# A nanobody against a Bdellovibrio DUF1871 protein

The surface this nanobody covers is mostly helical, mixing aromatic rings with long, charged side chains. It belongs to a DUF1871 domain-containing protein from Bdellovibrio.

Target: MSDQTGYKEVLENLRRYLQHWDPVGVIPNLIKDGHAPSEYDSYAGPLYTLLASGASEEKVEEHLKQCLKYMGLHYVEKRDRAMAKSLHTYFKNSGF

Starting nanobody: EVQLVESGGGLVQAGGSLRLSCVASGITISNNILAWYRQPPGNERDWVATIMGDYTIYADSVKGRFTVSRDNAKNTLYLQMNSLEPEDTATYYCWDLNNNIWGQGTLVTVSS

Numbering runs sequentially along each chain, without an antibody scheme. All structures and outcomes here are computed, and none is confirmed by experiment. Mutations are always in the binder, and each design is built on the running best and compared with it.

## The CDR loops on the helical face

Design 1 combines Y55F and L97Y. Binder Y55, in CDR2, rests on target K78 and R79, while L97, in CDR3, lies against target R16, Y17 and H20. Predicted recognition of the target is poorer. No reliable pose emerges, so we cannot tell whether the lost hydroxyl or the added bulk matters.

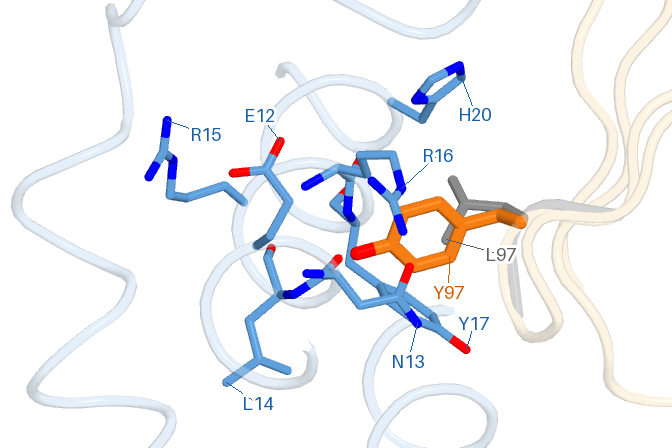
L97Y overlaid on the earlier pose near target R16, Y17 and H20, with the old side chain gray, the new one orange and target residues blue. Only one of the repeated predictions is pictured each time, with dashes for its possible hydrogen bonds; only those that persist from model to model count as bonds in the text.

Design 2 pairs L97P, at the same leucine, with N100R, where the asparagine only grazes target R16. The computed consequence for complex formation is a loss. The binder has no dependable placement. Proline may distort CDR3, or the arginine may be repelled by target R16.

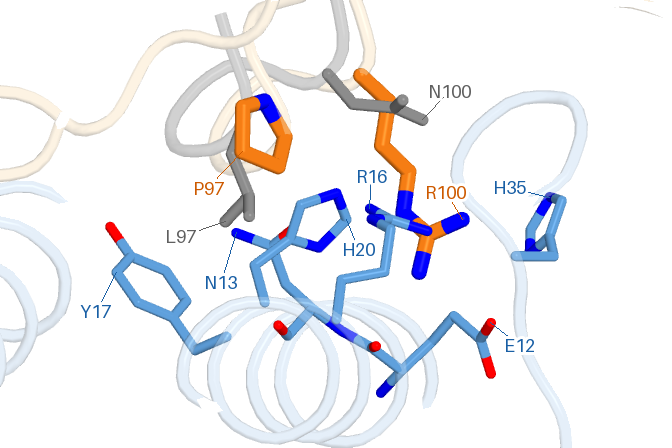
L97P and N100R overlaid on the earlier pose near target R16, Y17 and H20.

Design 3 carries I33S, G53L and Y55W. Binder I33, in CDR1, contacts target Y17 and S86, G53 skims target A82, and Y55 meets target K78 and R79. Predicted affinity sinks below the running best. The pose is uncertain, though serine plausibly offers too little nonpolar surface to target Y17.

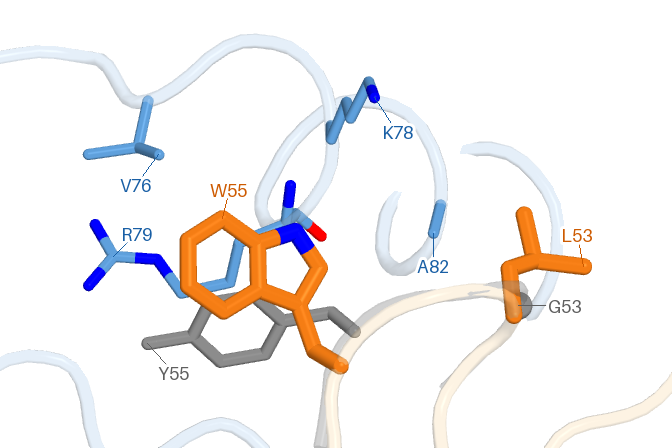
Y55W and G53L near target K78, R79 and A82.

Design 4 makes I33Y and M52L, replacing the isoleucine against target Y17 and S86 and the methionine against target W21. This binder is expected to be weaker than the running best. It finds no convincing pose, perhaps because tyrosine crowds position 33.

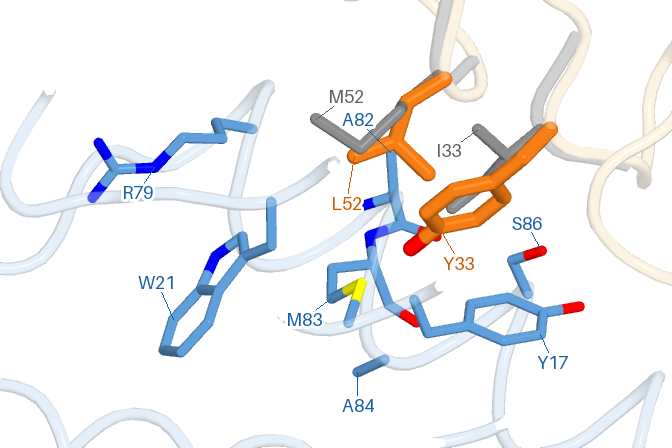
I33Y and M52L overlaid on the earlier pose near target Y17, W21 and S86.

Design 5 joins A59L, at a position without lasting target contact, to L97F, beside target R16, Y17 and H20. With both applied, modelled binding is reduced. The pose is again unresolved. As in design 1, a ring at 97 is a suspect, though not the only one.

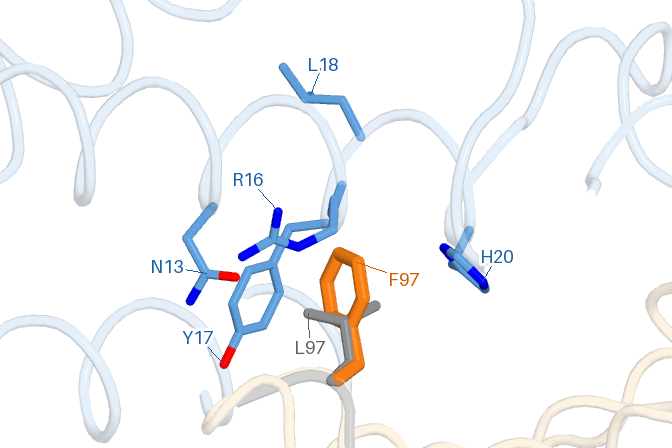
L97F overlaid on the earlier pose near target R16, Y17 and H20.

## CDR2 and the tip of CDR3

Design 6 introduces G53R, A59D and N98T. Binder G53 brushes target A82, A59 has no regular partner, and N98 hydrogen-bonds to target Y17. Recognition is predicted to be poorer. No trustworthy pose results, but arginine at 53 would bring positive charge toward an already basic helix.

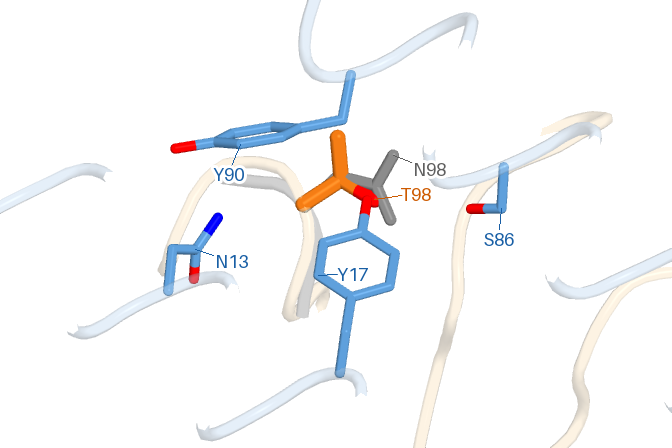
N98T overlaid on the earlier pose near target N13 and Y17.

Design 7 makes G53D, I57R and N98P. Binder G53 and I57 lie just within reach of target A82 and of target H20 and W21, respectively, and N98 bonds to target Y17. The predicted effect on complex formation is a large gain, making this the running best.

Binder R57 forms a salt bridge with target D22 and hydrogen-bonds to the backbone of target W21 and D22. Binder D53 settles against target A82, and the P98 backbone bonds to target N13. Charge pairing and a stiffer CDR3 could both help, but the credit cannot be divided.

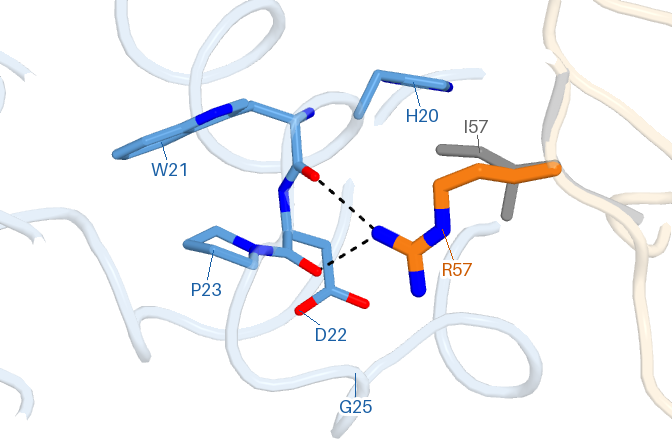
I57R near target H20, W21 and D22.

Design 8 tries W95Q and L97V. Both original side chains contact target R16 and H20, and the leucine also reaches target Y17. Predicted affinity stays about level, so the running best is unchanged. Binder Q95 hardly reaches target H20, while V97 keeps contact with target R16 and H20. New backbone hydrogen bonds from binder V97 and P98 to target R16 may offset the lost ring.

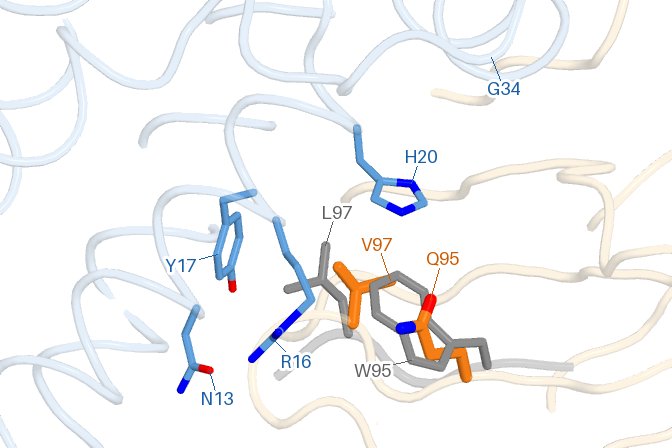
L97V and W95Q near target R16, Y17 and H20.

Design 9 combines Y55R, replacing the ring against target K78 and R79, with A59E, which has no established contact to lose. This binder is computed to be far weaker. Its placement is unreliable, and repulsion between the new arginine and those basic target residues is one possible cause.

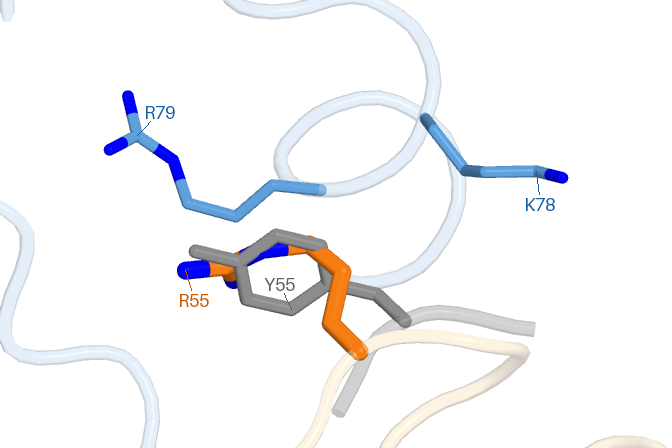
Y55R near target K78 and R79.

Design 10 makes P98I alone, where the binder backbone bonds to target N13. With it applied, predicted binding is sharply reduced, and no credible pose remains. This isolates the proline as important here, perhaps because its ring holds CDR3 in a shape that isoleucine cannot.

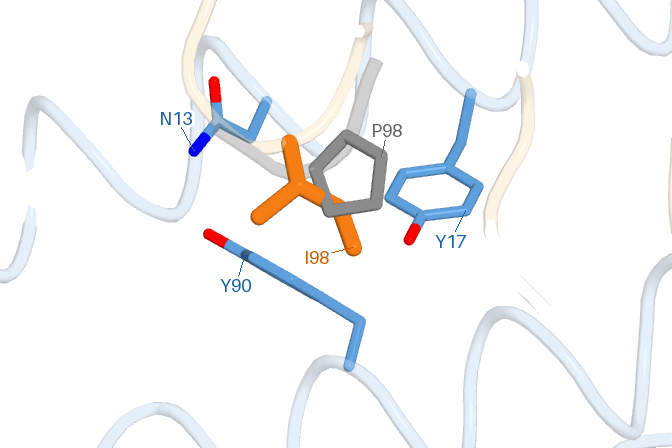
P98I near target N13, Y17 and Y90.

## CDR1 and its neighbouring loops

Design 11 pairs N31D with M52G. Binder N31 lightly touches target K85 and S86, and M52 now leans on target M83. Modelled recognition is much poorer. There is no settled pose, but glycine presumably leaves a gap in the nonpolar contact.

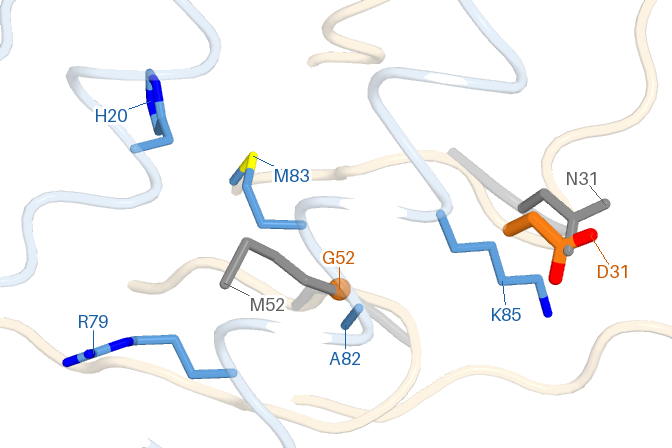
N31D and M52G overlaid on the earlier pose near target M83 and K85.

Design 12 carries I33Y and P98R. Binder I33 sits against target Y17, M83 and S86, and P98 bonds to target N13. The expected consequence for the complex is a large loss. The pose is undetermined, and either crowding at 33 or removal of the proline could be responsible.

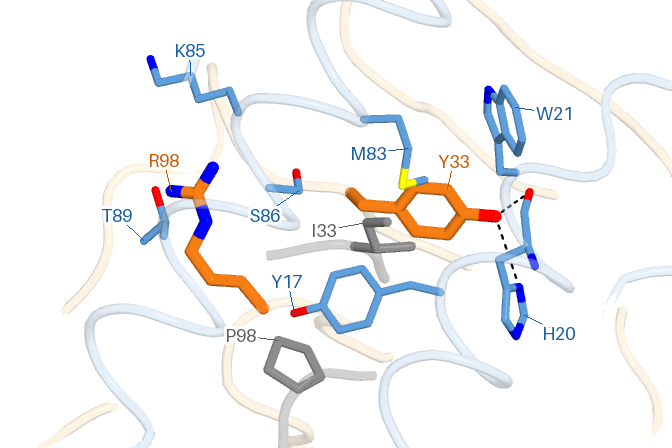
I33Y and P98R near target Y17, M83 and S86.

Design 13 makes L97Q and P98L, altering the CDR3 residues that meet target R16, Y17 and H20 and target N13, respectively. Predicted affinity falls far below the running best, with no secure pose. Losing the proline may suffice, so we learn little about glutamine at 97.

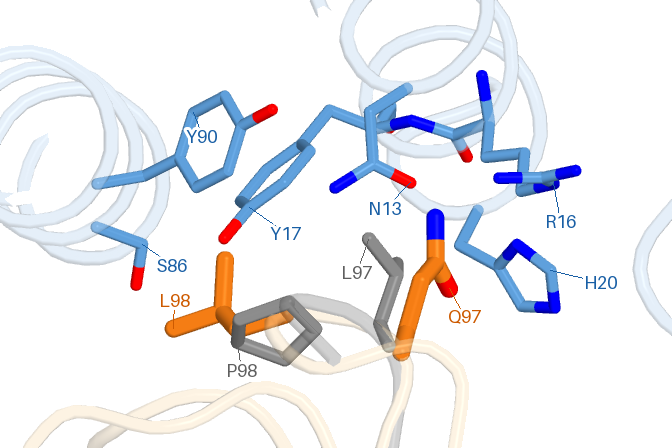
L97Q and P98L overlaid on the earlier pose near target N13, R16 and Y17.

Design 14 introduces T28N and N32D at CDR1 positions that make no persistent target contact. This binder is predicted to be stronger and becomes the running best. Neither new residue gains a partner, while binder R57 moves its backbone-directed hydrogen bonding from target W21 and D22 to H20. The contacts do not explain the gain.

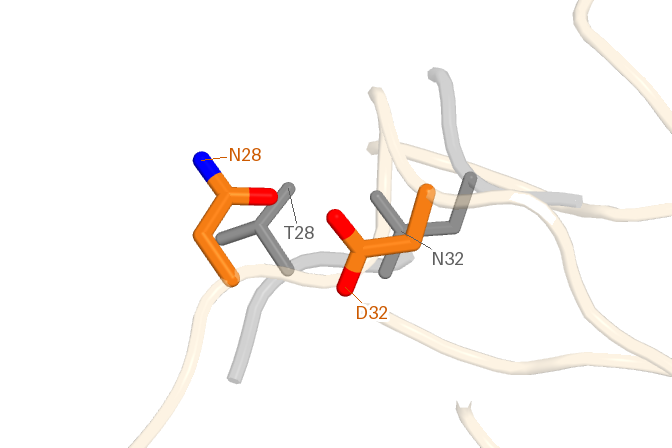
T28N and N32D, with no target residue close enough to draw.

Design 15 makes only I33V, shortening the side chain that contacts target Y17 and S86. With it applied, computed binding is enhanced, and it is carried forward. Valine keeps target Y17 and gives up S86. Since the only change is one methyl group, the fit here appears sensitive to side-chain shape.

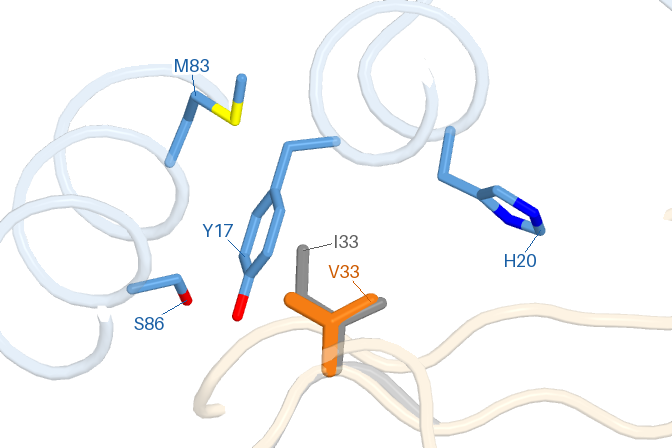
I33V near target Y17 and S86.

## Around target H20, D22 and the basic helix

Design 16 restores starting residues with N28T, R57I and P98N. Binder N28 has no steady partner, R57 engages target H20 and D22, and P98 meets target N13 and Y90. Predicted recognition is far poorer. Binder N98 regains its bond to target Y17, but I57 scarcely reaches the target, and binder T50 loses its hydrogen bond to target H20. The missing salt bridge and proline probably both matter.

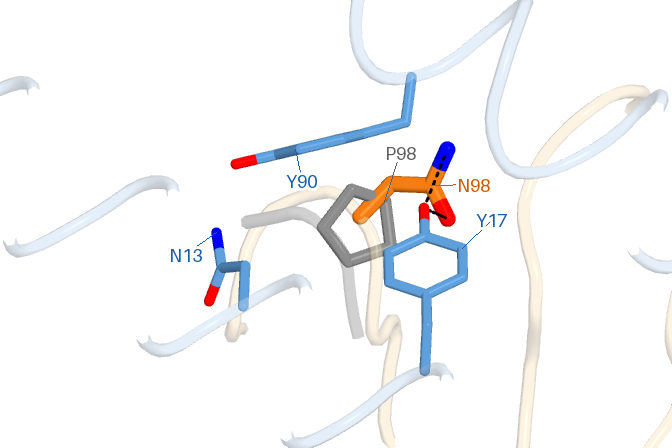
P98N near target N13, Y17 and Y90.

Design 17 combines Y55W and R57N. The tyrosine lies on target K78 and R79, and the arginine bonds to target H20 and D22. The modelled effect on complex formation is a large loss. The binder shifts, with W55 against target V76 and R79 and N57 only skimming target D22 and P28. A new salt bridge from binder D32 to target K85 apparently cannot compensate for the lost one.

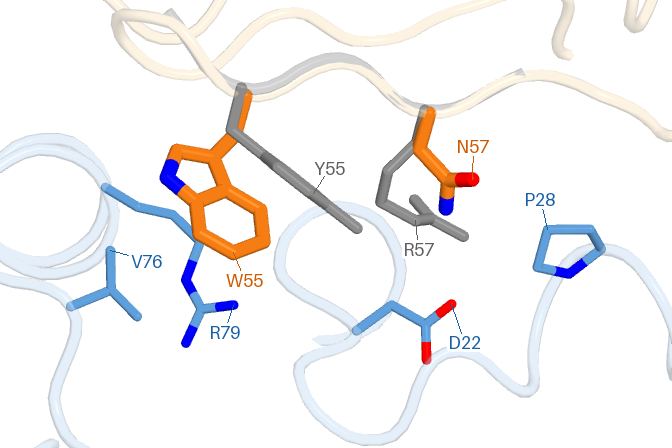
Y55W and R57N near target D22, V76 and R79, with the old binder overlaid on the new pose.

Design 18 makes V33L and M52F. Binder V33 touches target Y17, and M52 touches target W21, A82 and M83. Predicted affinity rises, giving a new running best. Binder L33 reaches target H20 as well as Y17, and F52 lies against target R79, A82 and M83. Binder L97 trades target H20 for N13. The larger nonpolar side chains may fill the interface better, though neither is tested alone.

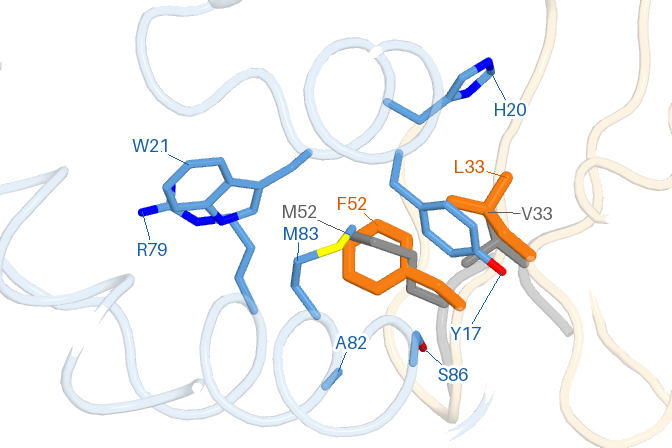
M52F and V33L near target Y17, H20, R79, A82 and M83.

Design 19 carries L33I, D53G and R57V. Binder L33 contacts target Y17 and H20, while D53 and R57 form salt bridges with target K85 and D22, respectively. This binder is expected to be far weaker. The pose moves: I33 keeps only target Y17, G53 grazes target S86, and V57 has no lasting contact. Losing both charge pairs likely loosens CDR2.

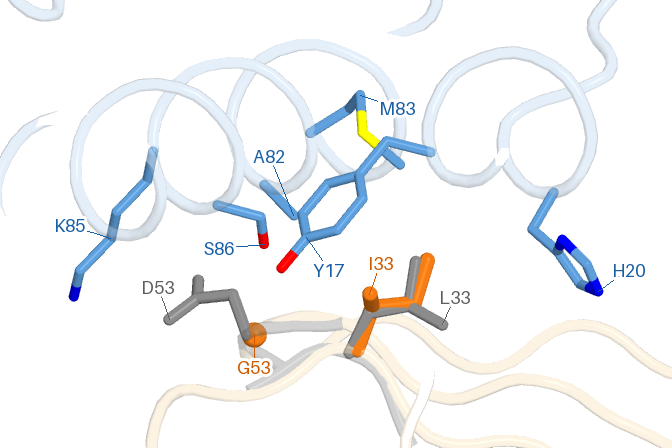
L33I and D53G near target Y17, H20, A82 and K85.

## The whole interface

The overall best is design 18, with T28N, N32D, I33L, M52F, G53D, I57R and N98P relative to the start. It is predicted to bind far better than the starting nanobody, through a confidently modelled interface.

Its sequence: EVQLVESGGGLVQAGGSLRLSCVASGINISNDLLAWYRQPPGNERDWVATIFDDYTRYADSVKGRFTVSRDNAKNTLYLQMNSLEPEDTATYYCWDLPNNIWGQGTLVTVSS

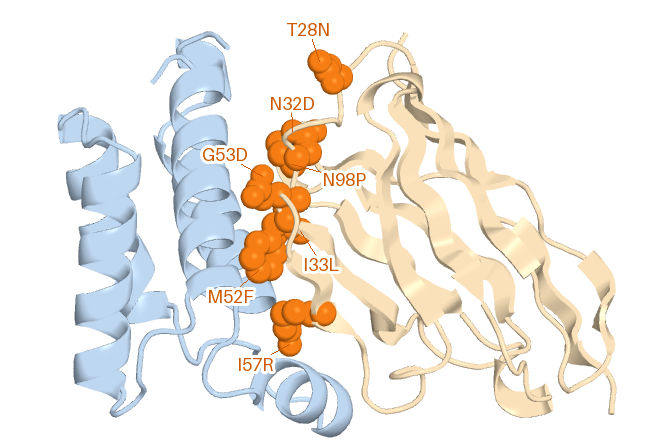
The final complex, with the target pale blue, the binder pale orange and side chains that differ from the start as orange spheres.

## What this target wants from a binder

The predictions favor complementary charges in CDR2: arginine at 57 for target D22 and aspartate at 53 for target K85. They also favor proline at 98, beside target N13 and Y90, where a lone substitution is very costly.

Between these, the favored side chains are nonpolar: leucine or valine at 33 against target Y17, phenylalanine at 52 against target A82 and M83, and a modest aliphatic residue at 97 against target R16. Binder Y37 and T50 hydrogen-bond to target H20, and Y55 covers target K78 and R79. Binder W95 appears replaceable, at least alongside L97V.

The predictions argue against giving up P98 or R57. They also discourage rings at 33 or 97, glycine at 52, replacing Y55, and positive charge facing the basic helix, although all of these except the P98 change are seen only in combination with other mutations.